User: I have a minibinder against Competence protein J (ComJ) from unclassified Roseateles.

The target sequence, possibly a single domain, is MPLLHRASLVVFADYFQFYIASVGANWSAPEDWSDDDLRNGGKVTESVVAIAPVSNMDVPVEVEVFTEEQTIDLGSFDHAFSCSLRLETGHLQLHECTGPERLFLSVSAGDYQVVVLFSGLERIGAHGLAGKDSYKIALWPGSPQDFKVLKQWTGDWRN

The starting design is LFILEIVEYSLSKDKSTKLVVEPLGDDEYDAKFTNEGVIIEHFMTKKEAENLLKEVEKKGLDLLQRVGALEEGEEDDDDN

How does it sit?

Advisor: Nothing here is measured: a model predicts every structure and every effect on binding. The binder's third strand pairs with a target strand, with Ile39, Glu41 and Phe43 making backbone hydrogen bonds to the target's Ser8, Arg6 and Leu4. Glu41 also forms a salt bridge with that arginine, while Phe43 lies across the target's N-terminal residues. Binder Val38 and Ile40 rest on the target's Leu9 and Leu103.

User: What does the binder mutant p.His42Ser + p.Lys59Leu do?

Advisor: It is predicted to be tolerated, with little change, so the starting sequence remains the working design. The pose shifts, and Ser42 keeps the hydrogen bond to the target's His5 without histidine's packing. Position 59 makes no lasting contact either way.

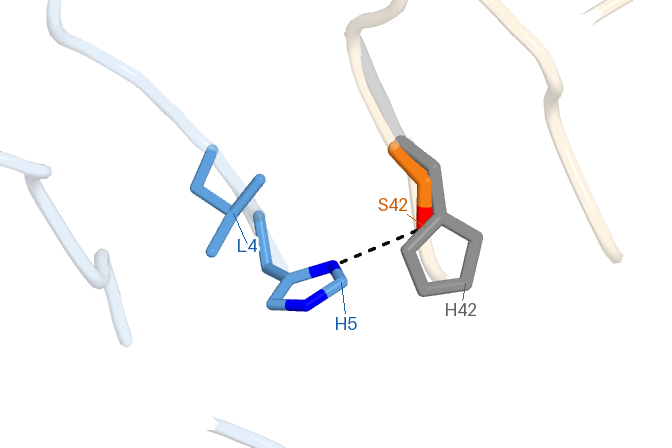
Binder p.His42Ser beside target Leu4 and His5, with the old side chain gray, the new one orange and target residues blue. Each close-up shows one of several predicted models, with close polar atoms joined by dashes; the text counts only contacts that most of the models share.

User: And p.Glu41Gln + p.Phe43Ser?

Advisor: This is predicted to be severely damaging. No reliable pose emerges. Removing both the charge facing the target's Arg6 and the ring covering its N-terminus plausibly leaves the strand poorly anchored.

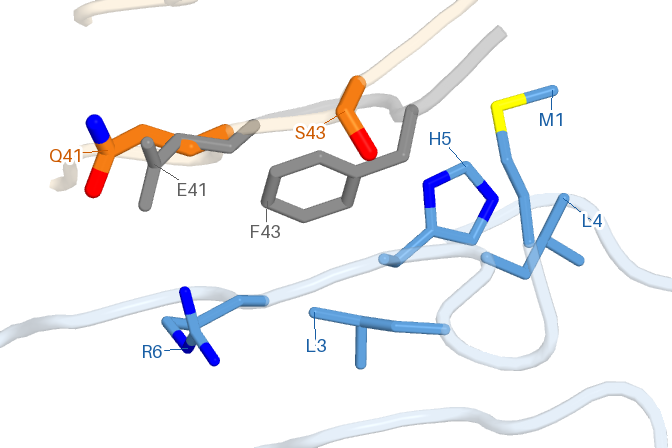
Binder p.Glu41Gln + p.Phe43Ser with target Met1, Leu3 and Arg6.

User: What about p.Glu41Ile + p.Ala69Ser?

Advisor: The pair is predicted to diminish binding. Ile41 preserves the backbone bond to the target's Arg6 but cannot form a salt bridge. The binder shifts, Phe43 slips off target Met1 and Arg6, and position 69 loses a faint contact.

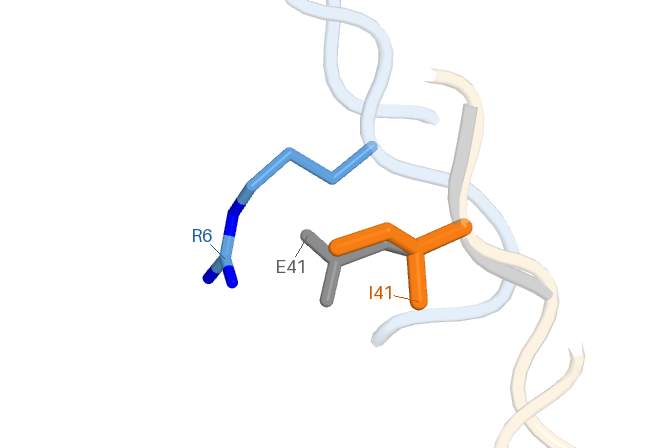
Binder p.Glu41Ile beside target Arg6.

User: How does p.Ser10His + p.Lys15Pro + p.His42Ser + p.Gln65Met fare?

Advisor: It is expected to enhance affinity and becomes the working design. In the first helix, His10 packs against the target's Leu103 and Phe104 and hydrogen-bonds to the latter's backbone, where serine had no stable contact. The pose shifts, bringing binder Phe2 onto target Leu4, Ser106 and Val107. Ser42 still bonds to target His5, while Pro15 and Met65 stay clear. Engaging the helix probably helps, though no mutation is isolated.

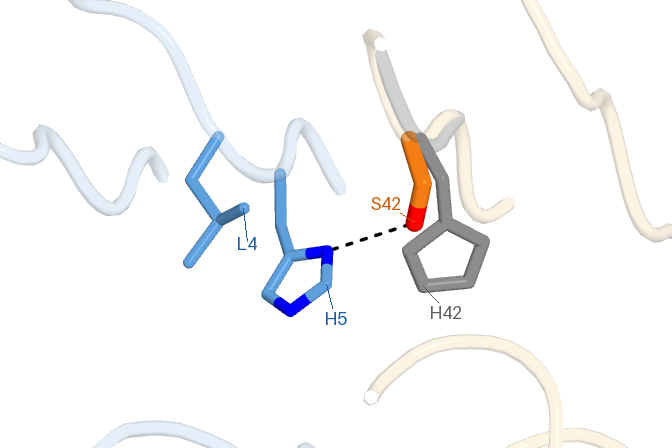
Binder p.His42Ser near target Leu4 and His5.

User: What about p.Phe2Leu + p.Glu5Thr + p.Ile39Phe + p.Phe43Leu?

Advisor: This mutant is predicted to bind far more weakly. Position 2 loses its packing, Thr5 lacks glutamate's hydrogen bonds to the target's His91 and Ser106, and binder Ile6 lifts away. The strand's backbone bonds survive at 39 and 43, but Leu43 covers less than phenylalanine.

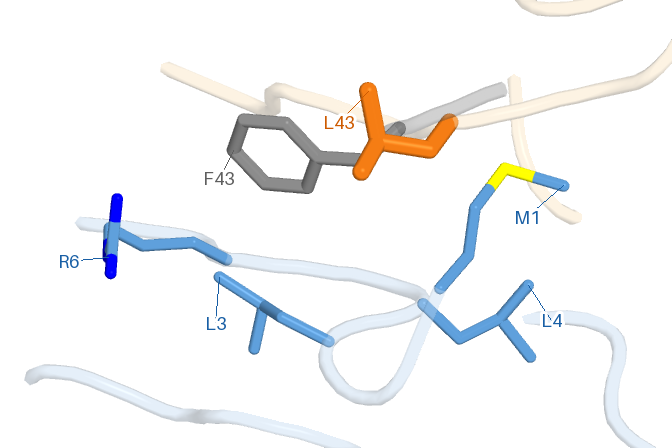
Binder p.Phe43Leu with target Met1, Leu3 and Arg6.

User: And p.Ile6Tyr + p.Tyr9Phe + p.Val38Ile + p.Ile40Gln?

Advisor: Together they are predicted to destabilize the complex. Tyr6 loses isoleucine's packing on the target's His5, Leu105 and Ser106, perhaps through excess bulk. Phe9 lacks the hydroxyl for bonding to target Glu101 and loses contact. Ile38 still meets target Leu9, but polar Gln40 gives up Leu105.

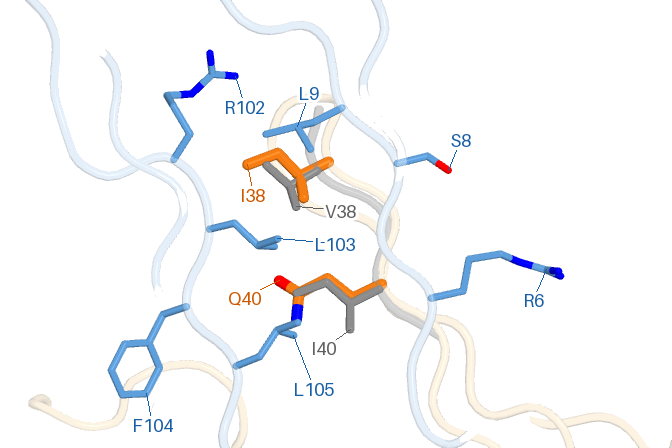
Binder p.Val38Ile + p.Ile40Gln with target Leu9, Leu103 and Leu105.

User: What of p.Phe2Glu + p.His10Tyr + p.Glu41Pro + p.Lys59Asn?

Advisor: Affinity is expected to be sharply reduced. With no dependable pose, the cause is uncertain. Proline lacks both the amide hydrogen for strand pairing and a charge for the target's Arg6, and Glu2 would put charge against a partly hydrophobic patch.

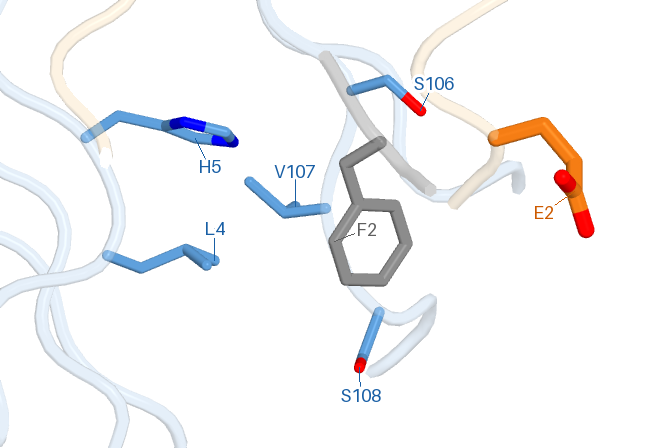
Binder p.Phe2Glu, laid onto the earlier design's pose, near target Leu4, Ser106 and Val107.

User: And p.Ile40Tyr + p.Ser42His?

Advisor: The mutant is predicted to bind more weakly. Tyr40 keeps the contacts with the target's Leu103 and Leu105, and His42 regains packing on target His5. However, the pose shifts and binder Phe2 loses packing, suggesting that these larger side chains displace the helix.

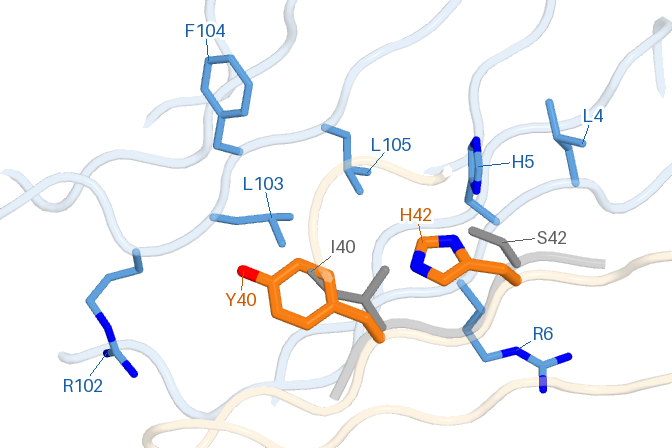
Binder p.Ile40Tyr + p.Ser42His with target His5, Leu103 and Leu105.

User: How about p.Glu28Asp + p.Phe43Leu?

Advisor: That is predicted to be damaging. Asp28 sits more closely against the target's Met1 than glutamate does, but Leu43 no longer reaches target Arg6. The missing ring, which can lie along an arginine side chain, is a likely cost.

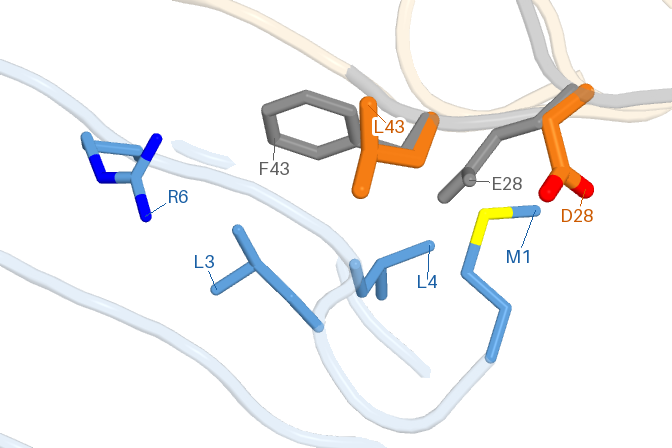
Binder p.Glu28Asp + p.Phe43Leu with target Met1, Leu3 and Arg6.

User: What does p.Val7Ile + p.Glu75Lys do?

Advisor: It is predicted to boost binding, and both mutations join the working design. Neither position makes steady target contact before or after. Binder Glu28 gains a hydrogen bond to the backbone of target Met1, but the contacts do not show why.

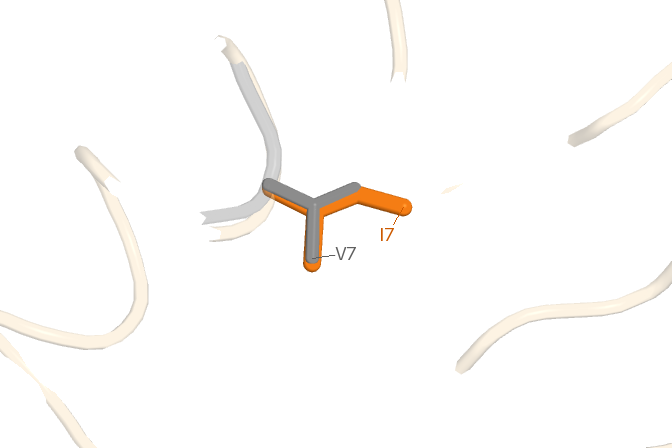
Binder p.Val7Ile, with no target residue close enough to draw.

User: And p.Phe2Asn + p.Glu28Gln?

Advisor: The pair is predicted to be tolerated, about level with the working design, which stays. Asn2 retains only the target's Ser106 from phenylalanine's patch, and Gln28 merely grazes target Met1. The lost contacts therefore seem dispensable here.

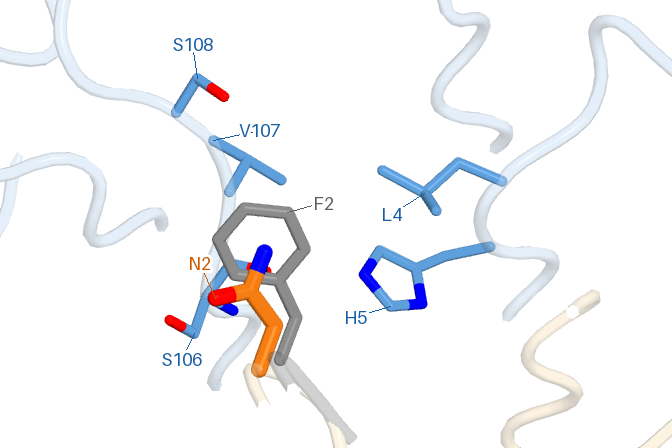
Binder p.Phe2Asn near target Leu4, Ser106 and Val107.

User: What about p.Glu28Arg + p.Gly37Leu + p.Ile39Met + p.Glu41Arg?

Advisor: These are predicted to destabilize the complex greatly. Arg41 replaces the salt bridge with a like charge beside the target's Arg6, probably repelling it. Arg28 loses the bond to target Met1, Leu37 only brushes the surface, and binder Phe2 is dislodged, although backbone pairing persists at 39 and 41.

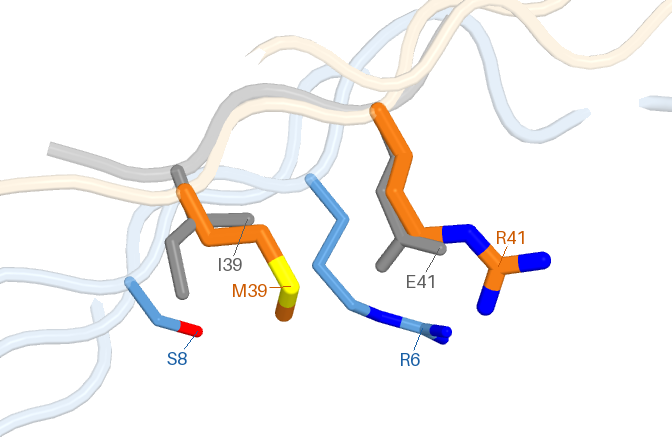
Binder p.Ile39Met + p.Glu41Arg with target Arg6 and Ser8.

User: And p.Ile6Met + p.Phe43Lys?

Advisor: Binding is predicted to diminish drastically. Met6 loses isoleucine's contacts, and binder Phe2 comes away as the pose shifts. Lys43 keeps its backbone bond but loses the target's Leu3 and Arg6; a flexible cation seems ill suited between a leucine and an arginine.

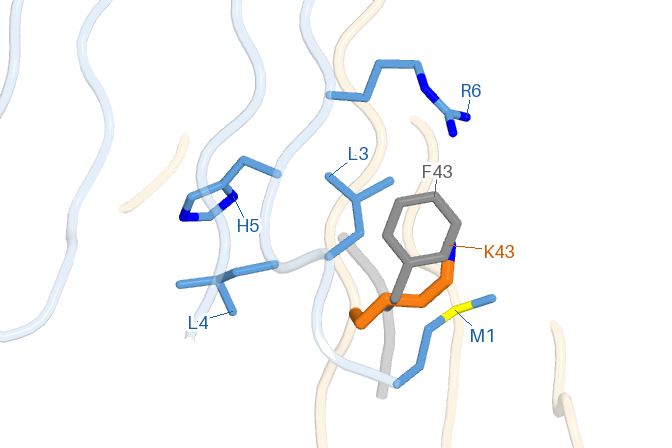
Binder p.Phe43Lys with target Met1, Leu3 and Arg6.

User: How does p.Glu5Gln + p.Ile6Val fare?

Advisor: It is expected to reduce affinity. Gln5 preserves the hydrogen bonds to the target's His91 and Ser106 but stops packing on His91, and the shorter Val6 misses target His5. Even conservative changes appear to loosen this helix's fit.

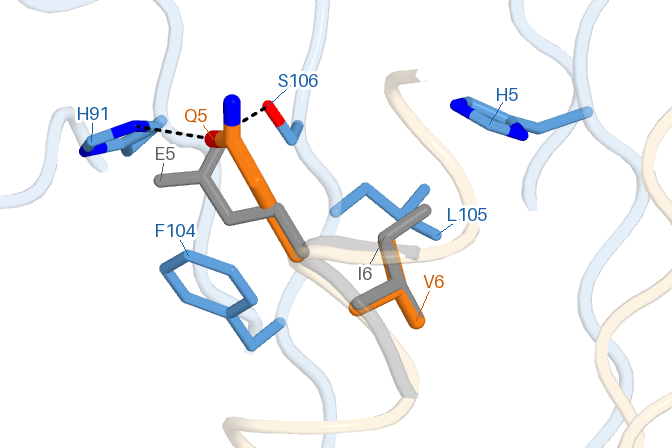
Binder p.Glu5Gln + p.Ile6Val with target His5, His91 and Ser106.

User: What of p.Phe2Tyr + p.Leu11Ser?

Advisor: This mutant is predicted to be damaging. Tyr2 loses phenylalanine's contacts, and binder Glu5 its bonds to the target's His91 and Ser106, while binder Arg66 gains a salt bridge to target Glu101. Position 11 never contacts the target steadily, so serine might instead unsettle the binder's own fold.

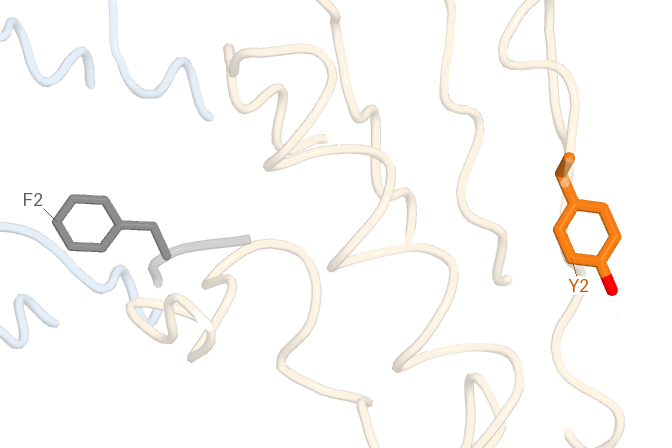
Binder p.Phe2Tyr, with the old binder laid onto the new pose and no target residue close enough to draw.

User: And p.Thr17Gly + p.Met44Ile?

Advisor: The pair is predicted to be advantageous and enters the working design. Neither the loop position 17 nor the strand position 44 holds a target contact, so the contacts leave this gain unexplained. Glycine may ease the loop, and isoleucine generally suits strands.

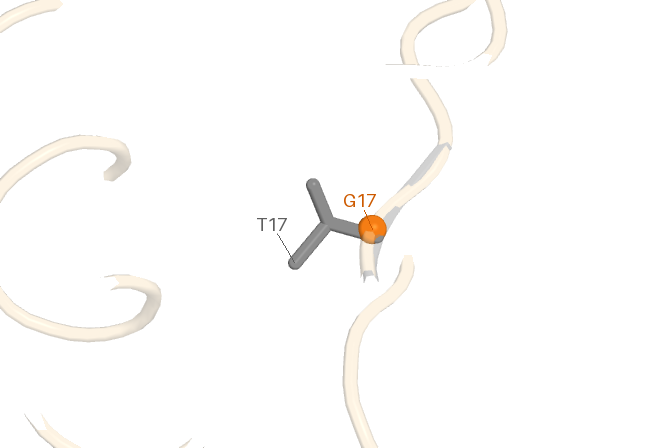
Binder p.Thr17Gly, with no target residue close enough to draw.

User: What about p.Glu5Tyr + p.Leu24Gly + p.Glu28Lys + p.Phe43Glu?

Advisor: Weaker binding is predicted. Tyr5 packs on the target's His91, Phe104 and Ser106 but forfeits glutamate's hydrogen bonds. Lys28 leaves target Met1, and Glu43 retains only its backbone bond, shedding the ring's packing. Position 24 remains out of contact.

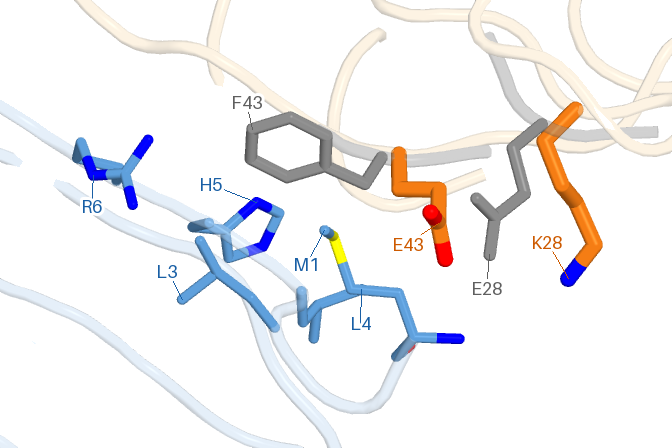
Binder p.Glu28Lys + p.Phe43Glu with target Met1, Leu3 and Arg6.

User: And p.Ser42Gln + p.Phe43Trp?

Advisor: They are predicted to destabilize the complex. Gln42 trades the hydrogen bond to the target's His5 for packing. Trp43 loses both the backbone bond to target Leu4 and contact with Arg6, and binder Glu41's salt bridge breaks. Extra bulk may distort the strand pairing.

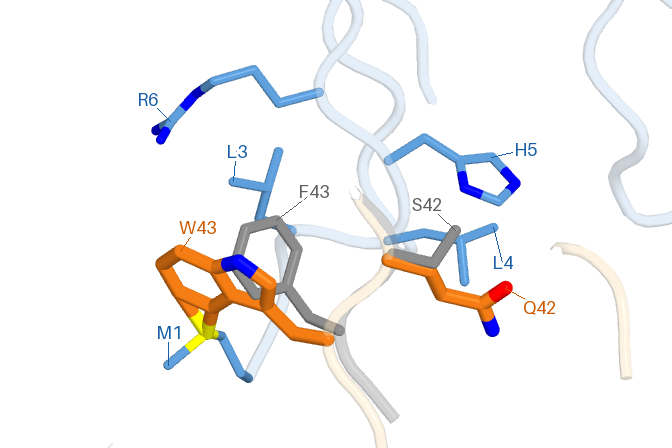
Binder p.Ser42Gln + p.Phe43Trp with target Leu4, His5 and Arg6.

User: Which design is best overall, and what does this target want?

Advisor: The best carries p.Val7Ile + p.Ser10His + p.Lys15Pro + p.Thr17Gly + p.His42Ser + p.Met44Ile + p.Gln65Met + p.Glu75Lys. It is predicted to bind far more tightly than the start, with a confidently modelled interface.

Its sequence is LFILEIIEYHLSKDPSGKLVVEPLGDDEYDAKFTNEGVIIESFITKKEAENLLKEVEKKGLDLLMRVGALEEGEKDDDDN

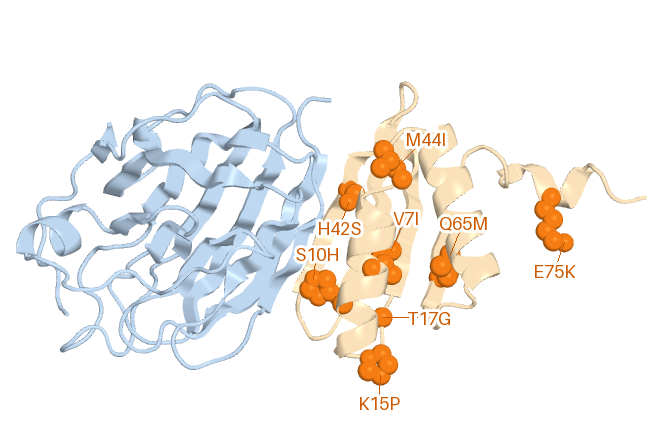
The final complex, with the target pale blue, the binder pale orange and side chains differing from the start as orange spheres.

The predictions favor a paired strand and a helix working together, though mutations come in groups, so individual roles are inferred. On the binder's strand, they favor intact backbone bonds at 39, 41 and 43, aliphatic residues at 38 and 40 against target leucines, glutamate at 41 facing target Arg6, a small polar residue at 42 for target His5, and phenylalanine at 43 over the target's N-terminus.

On the helix, they favor Glu5 bonding to target His91 and Ser106, Ile6 against target Leu105, Tyr9 and Lys13 meeting target Glu101, and His10 on target Leu103 and Phe104. Binder Phe2 and Glu28 add contacts but accept some substitution. The predictions argue against losing the acid at 41, especially to proline or a positive charge, replacing Phe43 or Ile6, and adding bulk that pushes the helix off the target.